Side-chain preferences of a minibinder against a LuxR-family regulator

A leucine on one of the target's helices, surrounded by valines and another leucine and bordered by aspartates and arginines, marks the site studied here. The target is a LuxR-family regulatory protein from Actinomycetota, possibly a single domain of it, and the binder is an 86-residue minibinder. Nothing here is measured in the laboratory: all structures and effects on binding come from computation.

Target sequence: MLVLSAYVGQAFATDRLTEREREVLAAMAEGLGNTAIAQRLVVTEGAEYKHIRSIFAKLDLPPDDRADRRVTAVLRYLDAAR

Starting binder: SDEGLSEEELEERNRKRVKEALAEAKEEYERFLEENPETATEEDLLRIAKRELRKKGVDANADPAAAAALARVHHEYMRRLRARRA

In silico complex, binder last:
């Protein structure tokens, strides 16, 4: 039973990622840019960008340029992988 | 010089800049923690790291390599801080 799971609900958001989205997030955690991710996953850059937007939406990371969206997404990936 | 560099070479130079900035940030944070053992927080590490990256022209919000590296450094140090407080 997760204590305070509603208070770190973003951890559950990684469980809602598709398999493809998890692969994209893992590649982001390696520091790969859009082009490198698209090449690794053999998808177009447009499709890769769509995955990233979907990941941010599922993690509740708004399109606010004052938010550290990429850093936060990777932090949640690292926390979930433990 | 930068002229004629491949995208691969540019990414490698960027990774090197990021690594250097974060090494400097870790050194500065360690001194800050040593001088402020009761008040230093994980937000101080983020602030210092972002500042060191900006000194090298890197924005962690826009640069995938910088975002990943910063997140890893932050995660490692927060693990250490929690272990010390326990």
């Amino acid at each position: 039973m997760l204590v305070l799971s509603a208070y770190v609900g973003q951890a559950f958001a990684t469980d809602r990622l598709t398999e493809r989205e998890r692969e994209v997030l893992a590649a982001m955690a390696e520091g790969l840019g859009n082009t490198a991710i698209a090449q690794r996953l053999v998808v177009t850059e447009g499709a890769e960008y769509k995955h990233i937007r979907s990941i941010f939406a599922k993690l509740d990371l708004p399109p606010d340029d004052r938010a550290d969206r990429r850093v936060t997404a990777v932090l949640r990936y690292l926390d979930a992988a433990r | 010089s930068d002229e004629g560099l491949s995208e691969e070479e540019l990414e490698e130079r960027n990774r090197k800049r990021v690594k250097e900035a974060l090494a400097e940030a870790k050194e500065e944070y360690e001194r800050f923690l040593e001088e402020n053992p009761e008040t230093a927080t994980e937000e101080d590490l983020l602030r210092i790291a972002k500042r060191e990256l900006r000194k090298k022209g890197v924005d962690a919000n826009a640069d995938p390599a910088a975002a990943a590296a910063l997140a890893r450094v932050h995660h490692e140090y927060m693990r250490r801080l929690r272990a010390r407080r326990a």

That leucine is the target's Leu75, and its nonpolar neighbors are Val71, Val74 and Leu78. The starting binder lays its third helix across them, with Pro64 near the target's Gly33 at one end and His75 near the target's Asp79 at the other. Each mutant is compared with the baseline, the best design so far, and all changes are in the binder.

Introducing leucine in place of His75 is predicted to raise binding. The histidine, in the third helix, rests against the target's Leu78 and hydrogen-bonds to Asp79. Leucine gives up that bond but touches both residues and also reaches the target's Leu75. Fuller nonpolar contact appears to be worth more here than the hydrogen bond. This mutant becomes the baseline.

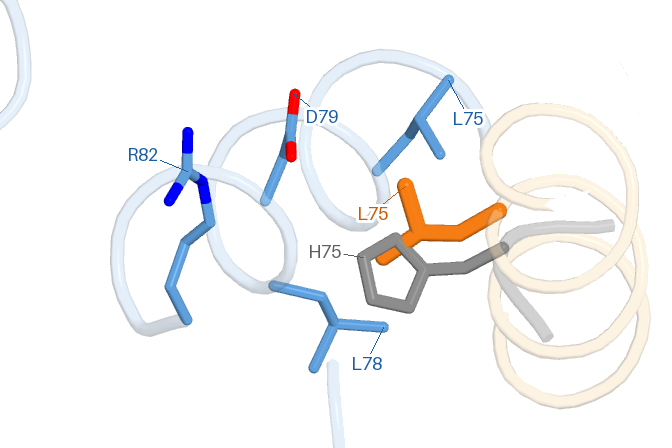
Leucine in place of His75 beside target Leu75, Leu78, Asp79 and Arg82, with the old side chain gray, the new one orange and target residues blue. Only one of the repeated predictions is pictured each time, with dashes for its possible hydrogen bonds; the description keeps to bonds found in a majority of the models.

With arginine in place of each of Glu11, Lys26 and Glu43, predicted affinity is neither gained nor lost. These positions, in the first two helices, have no lasting contact with the target before or after, which probably explains why the added positive charge matters little. The binder's Met78 picks up a contact with the target's Leu75, but the baseline stands.

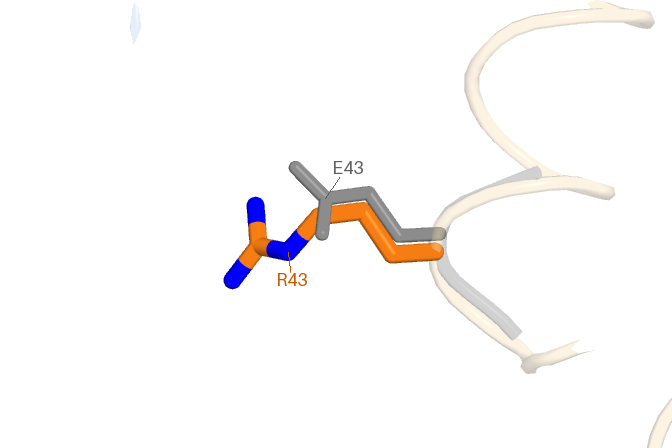
Arginine in place of Glu43, with no target residue near enough to show.

Applied to the baseline, leucine in place of Ala71 strongly disfavors predicted binding. The alanine lies in the middle of the third helix, against the target's Val74 and Leu75. The mutant cannot be placed reliably on the target, so its contacts are unknown. The likely cause is that the helices approach too closely here to admit more than a small side chain. Alanine stays.

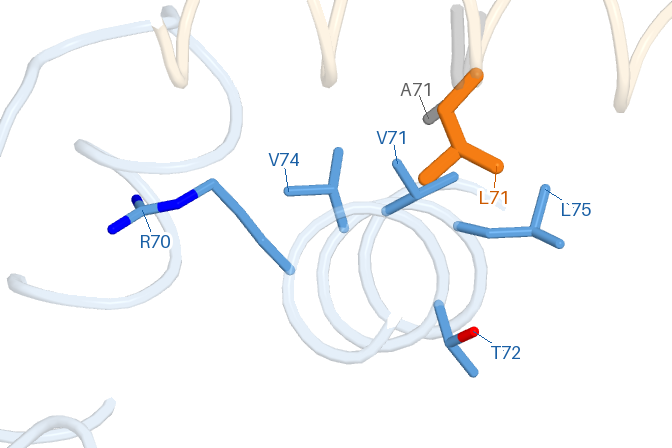
Leucine in place of Ala71, overlaid on the earlier design's position, with target Arg70, Val71, Thr72, Val74 and Leu75.

The mutant with aspartate in place of Ala62 is modelled to engage the target about as strongly as the baseline. Neither side chain holds a contact from this spot in the loop before the third helix, so the new charge has no partner. The binder's Ala71 gains a contact with the target's Val71, but the change is not adopted.

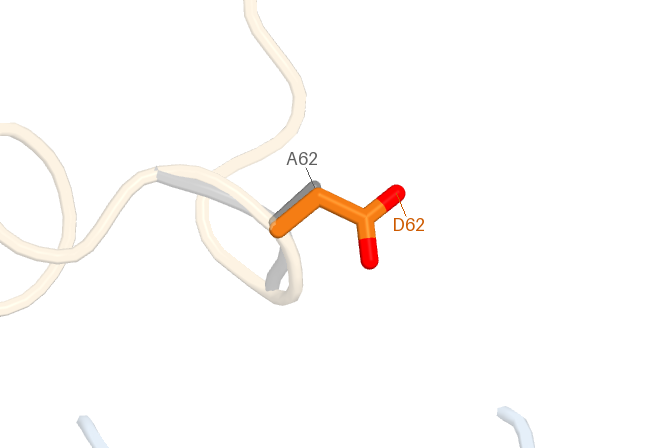
Aspartate in place of Ala62, with no target residue within drawing range.

Introducing glutamine in place of the binder's Leu75 is expected to lower binding. Where leucine touches the target's Leu75, Leu78 and Asp79, glutamine keeps only Leu78, and the binder shifts on the target. A polar amide seems a poor cover for this nonpolar surface, as the original histidine also suggests. Leucine is retained.

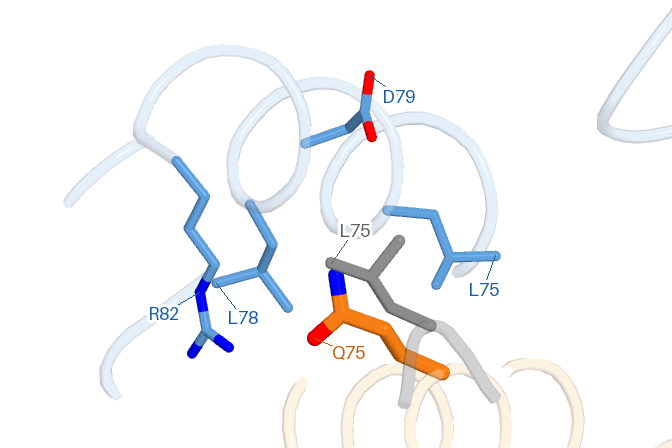
Glutamine in place of the binder's Leu75, with target Leu75, Leu78, Asp79 and Arg82.

As a result of arginine in place of Glu43 and valine in place of His74, the binder gains predicted affinity. Position 43, in the second helix, still has no steady partner. Valine, in the third helix, meets the target's Leu75 just as the histidine does, and a compact hydrocarbon may suit that leucine better than a polar ring. The arginine was also part of an earlier neutral mutant, which points toward valine, but neither change is tested alone. Both enter the baseline.

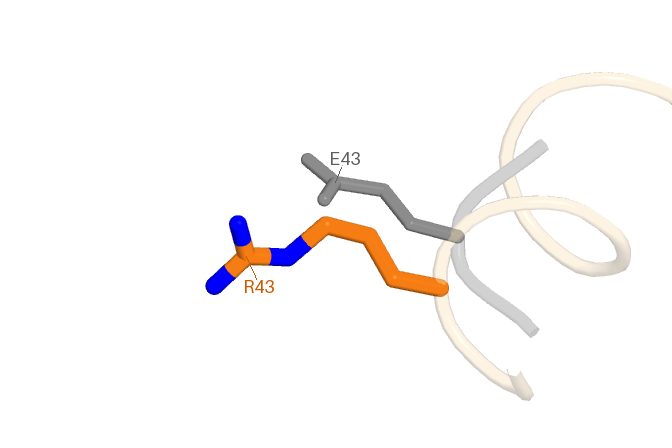
Arginine in place of Glu43, shown without target residues because none lies close by.

Leucine in place of Pro64 disfavors predicted binding by a large margin. The proline, at the start of the third helix, sits against the target's Gly33 and Arg70. Leucine keeps these and adds Met28, Leu32 and Asn34, while the binder's Asn61 gains a backbone hydrogen bond to Arg70. These added contacts do not explain the loss. Proline's rigid ring may set the start of the helix, or leucine may crowd the target's loop. Proline stays.

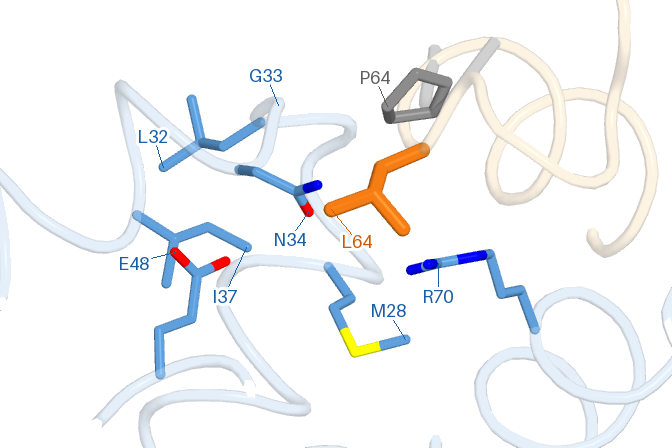
Leucine in place of Pro64, among target Met28, Leu32, Gly33, Asn34, Ile37, Glu48 and Arg70.

The mutant with lysine in place of the binder's Leu75 is predicted to engage the target less strongly than the baseline. Lysine keeps the contact with Leu78 and forms a salt bridge with Asp79, but its charge lies near the target's Arg82. The binder's own Arg79 and Arg82 also lose their salt bridges to Asp79. The lysine thus appears to compete for an aspartate that is already paired, and it is not kept.

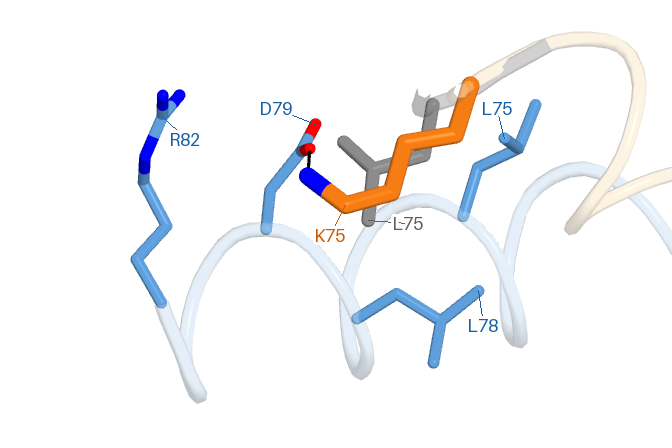
Lysine in place of the binder's Leu75, facing target Leu75, Leu78, Asp79 and Arg82.

Introducing methionine in place of Glu42, valine in place of Asn61 and tyrosine in place of Leu75 is computed to lower binding. Position 42, in the second helix, trades the target's Leu75 for Leu4. In the loop, valine keeps the asparagine's contact with the target's Ala67 and adds Arg66. Tyrosine lies against the target's Leu75, Leu78 and Asp79 and hydrogen-bonds to the Leu78 backbone, while the binder's Arg79 loses its salt bridge to Asp79. That loss may contribute, but no single change can be blamed. The baseline is unchanged.

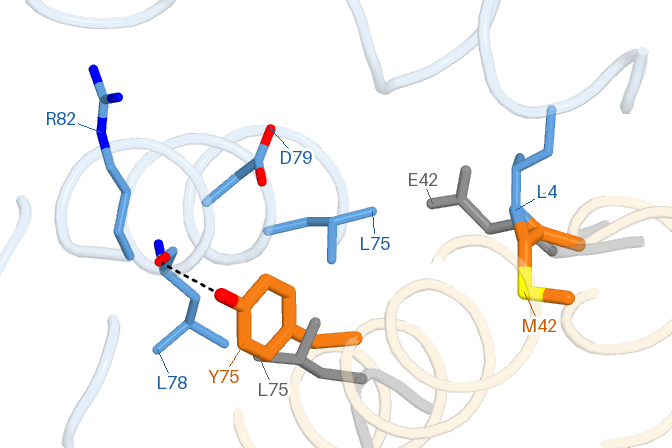
Tyrosine in place of Leu75 and methionine in place of Glu42, with target Leu4, Leu75, Leu78, Asp79 and Arg82.

With valine in place of the binder's Ala67, predicted affinity is gained. In the baseline this third-helix alanine touches only the target's Arg70, whereas valine also reaches Val71. The binder's Pro64 loses its contact with Arg70. The added methyl groups probably fill spare room at the edge of the nonpolar patch, room that seems absent one helical turn away at Ala71. Valine is carried forward.

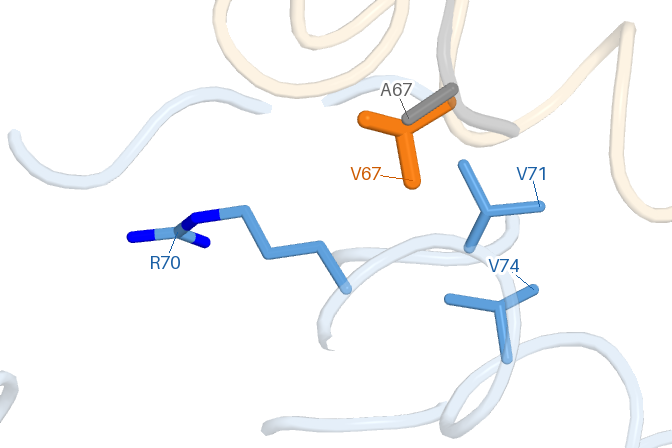
Valine in place of the binder's Ala67, next to target Arg70, Val71 and Val74.

Applied together, tyrosine in place of Arg79 and histidine in place of the binder's Arg82 are binding-neutral in the model. Both arginines, late in the third helix, form salt bridges with the target's Asp79, although Arg79 also lies near the like charge of the target's Arg82. Tyrosine hydrogen-bonds to both of these target residues, and histidine only grazes Leu2, Val3 and Leu4. The binder's Leu46 loses contact with Val71. New hydrogen bonds and relief from repulsion may offset the lost bridges. Neither change is adopted.

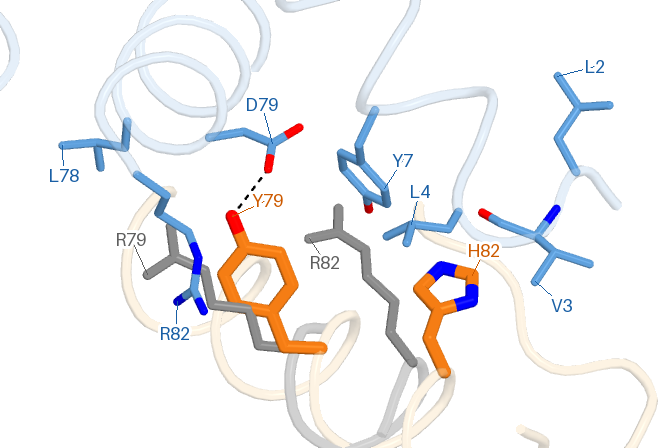
Tyrosine in place of Arg79 and histidine in place of Arg82, with target Leu2, Val3, Leu4, Tyr7, Leu78, Asp79 and Arg82.

The mutant with leucine in place of Phe32 is expected to engage the target about as well as the baseline. Neither side chain makes a steady target contact from this first-helix position. Elsewhere, the binder's Met78 gains the target's Leu75, while Glu42 loses it and Leu46 loses Val71, with no evident net effect. Phenylalanine stays.

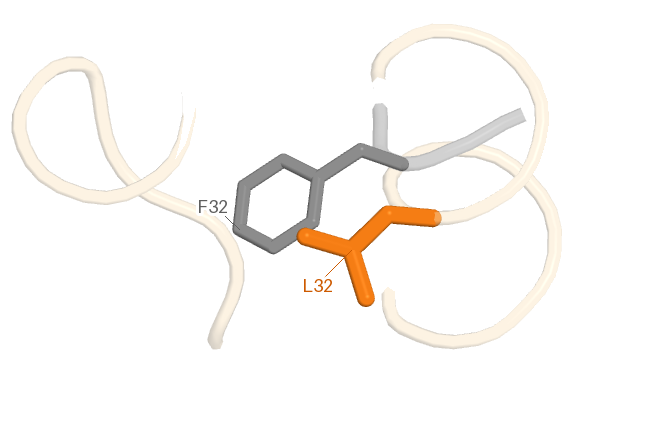
Leucine in place of Phe32, with no target residue close enough to appear.

Introducing glycine in place of Ala49, aspartate in place of Ala62 and glutamate in place of Ala65 is predicted to raise binding. Position 49, in the second helix, remains without a target contact. Asp62 now forms a salt bridge with the target's Arg66, and Glu65 settles against Gly31, which the alanine only brushes. The binder's Lys50 gains a salt bridge with Asp65, and its Ala71 gains a contact with Val71. Better charge pairing along this rim is a plausible cause. However, Asp62 alone was neutral in an earlier baseline, so the gain belongs to the set. All three changes are carried forward.

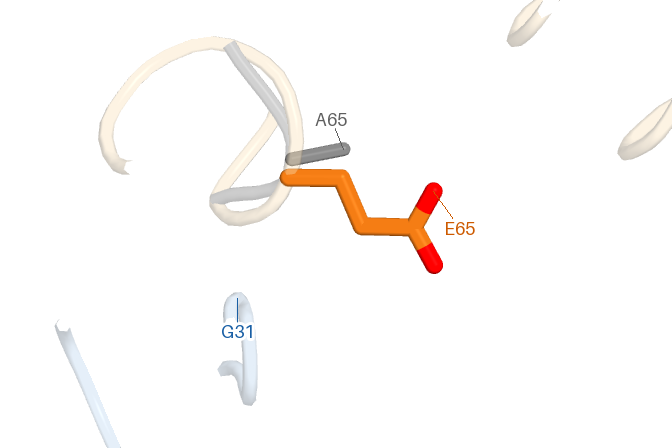
Glutamate in place of Ala65, beside target Gly31.

As a result of histidine in place of Arg43, phenylalanine in place of Leu75 and asparagine in place of Arg79, computed affinity neither rises nor falls appreciably. Position 43 goes from skimming the target's Asp64 to skimming Asp68. Phenylalanine keeps the leucine's contacts and adds the target's Arg82, and asparagine exchanges the bonds to Asp79 for a hydrogen bond to that arginine. The binder's Arg82 comes near the same positive charge, and its Leu70 loses Val71. A nonpolar ring seems tolerable at position 75, at least in this combination. The baseline stands.

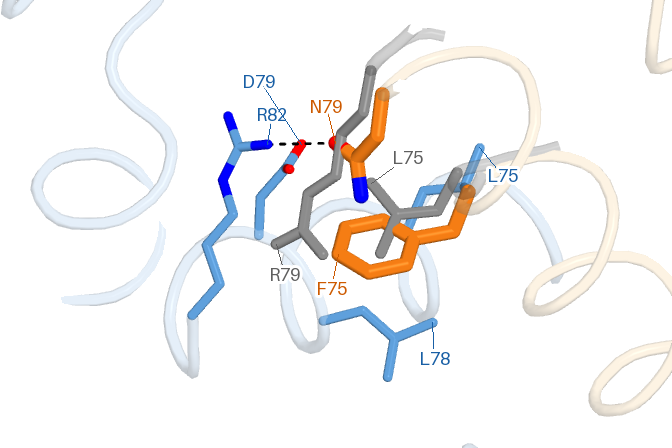
Phenylalanine in place of Leu75 and asparagine in place of Arg79, with target Leu75, Leu78, Asp79 and Arg82.

Isoleucine in place of Leu46, combined with lysine in place of Glu65, is predicted to be binding-neutral. From the second helix, isoleucine meets the target's Val71 as leucine does. Lysine likewise keeps the contact with Gly31 despite the reversed charge, which suggests that this contact depends on side-chain length more than on charge. Neither change is kept.

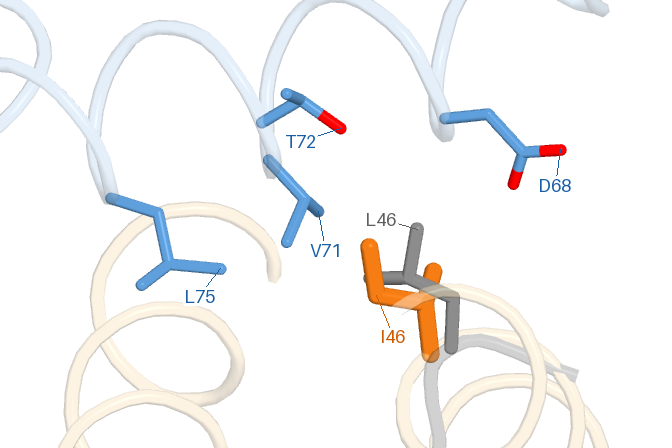
Isoleucine in place of Leu46, with target Asp68, Val71, Thr72 and Leu75.

The mutant with alanine in place of Arg72 engages the target, in the model, about as strongly as the baseline. The third-helix arginine hydrogen-bonds to the backbone of the target's Ala29 and lies along Leu78, while alanine only grazes Leu78. The arginine's contacts evidently add little, perhaps because holding a long, flexible side chain in place costs about what they return. Arginine stays.

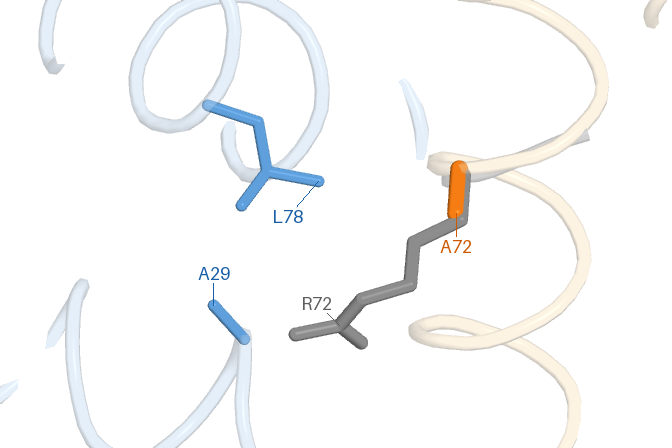
Alanine in place of Arg72, near target Ala29 and Leu78.

Introducing tyrosine in place of Arg79, this time alone, is expected to leave binding intact. Arginine forms a salt bridge with the target's Asp79 and a hydrogen bond to its backbone. Tyrosine hydrogen-bonds to the same aspartate and rests against it and the target's Arg82. An uncharged hydrogen-bonding side chain can apparently substitute here, but the baseline keeps arginine.

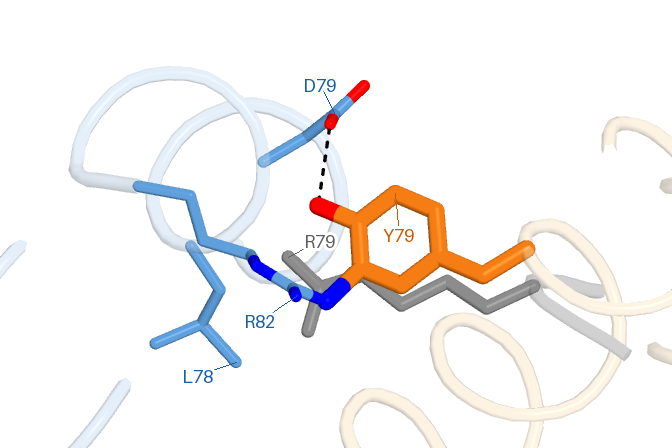
Tyrosine in place of Arg79, with target Leu78, Asp79 and Arg82.

With valine in place of both Glu42 and Ala60, and asparagine in place of the binder's Arg82, predicted affinity is lost. Glu42 touches the target's Leu75 and pairs with Arg76, whereas valine hardly reaches Leu75. Val60, in the loop, makes firmer contact with the target's Ala67, but Asn82 loses the salt bridge to Asp79. The binder's Ala71 also loses Val71, and its Arg79 loses the bond to the Asp79 backbone. Other mutants give up either salt bridge at no clear cost, so the decline may be cumulative or may involve Val60. None of the changes is adopted.

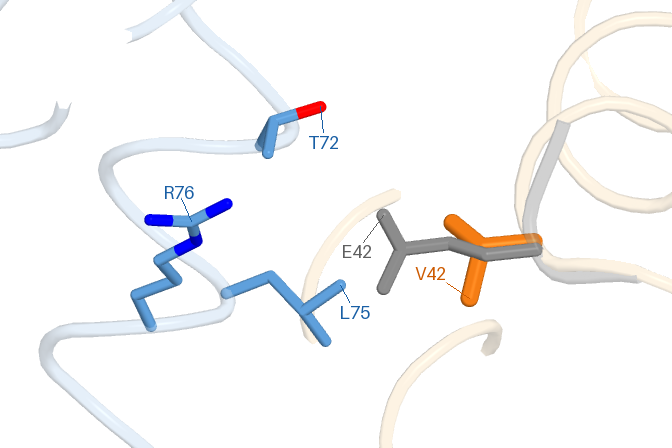
Valine in place of Glu42, with target Thr72, Leu75 and Arg76.

Applied to the baseline, glutamine in place of Glu42 is computed to be binding-neutral. The contact with the target's Leu75 and the salt bridge to Arg76 give way to a hydrogen bond with Thr72. The negative charge therefore seems dispensable when another polar interaction replaces it. Glutamate stays.

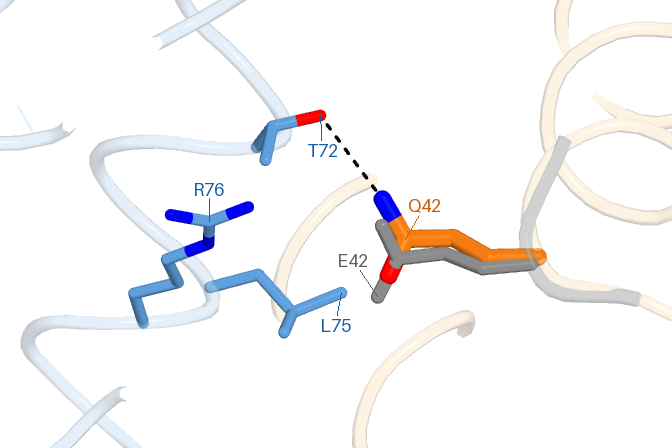
Glutamine in place of Glu42, alongside target Thr72, Leu75 and Arg76.

The best design overall carries Arg43, Gly49, Asp62, Glu65, Val67, Val74 and Leu75. It is predicted to bind far better than the starting binder, and its interface is modelled with confidence.

Final binder: SDEGLSEEELEERNRKRVKEALAEAKEEYERFLEENPETATERDLLRIGKRELRKKGVDANDDPEAVAALARVVLEYMRRLRARRA

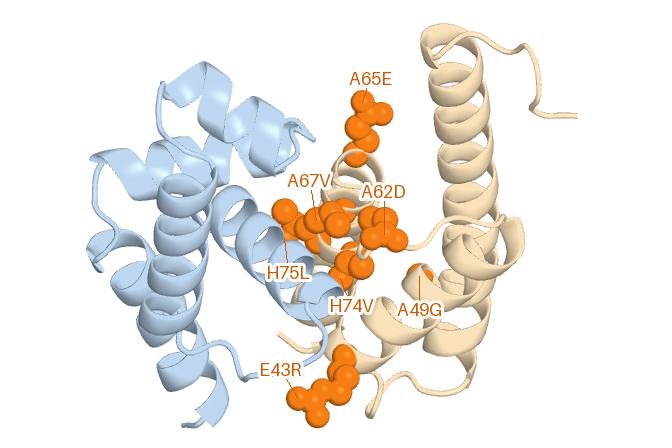
The whole final complex, with the target pale blue, the binder pale orange and side chains that differ from the start as orange spheres.

The predictions favor a binder whose third helix covers the target's Val71, Val74, Leu75 and Leu78 with nonpolar side chains of well-matched size. On the binder, that means valine at 67, alanine at 71 and leucine at 75, supported by Leu46, Leu70 and Val74, the last adopted only as one of a pair. Proline is favored at 64, against the target's loop at Leu32 and Gly33.

Around this core, the favored design pairs binder Lys50 with target Asp65 and Asp68, Asp62 with Arg66, Glu42 with Arg76, and binder Arg79 and Arg82 with Asp79. This rim appears more forgiving, since glutamine at 42, tyrosine at 79 and alanine at 72 each preserve predicted binding. The predictions argue most strongly against the bulk of leucine at 64 or 71. They also argue against histidine, glutamine or lysine at 75, even where such a side chain offers a hydrogen bond or a salt bridge.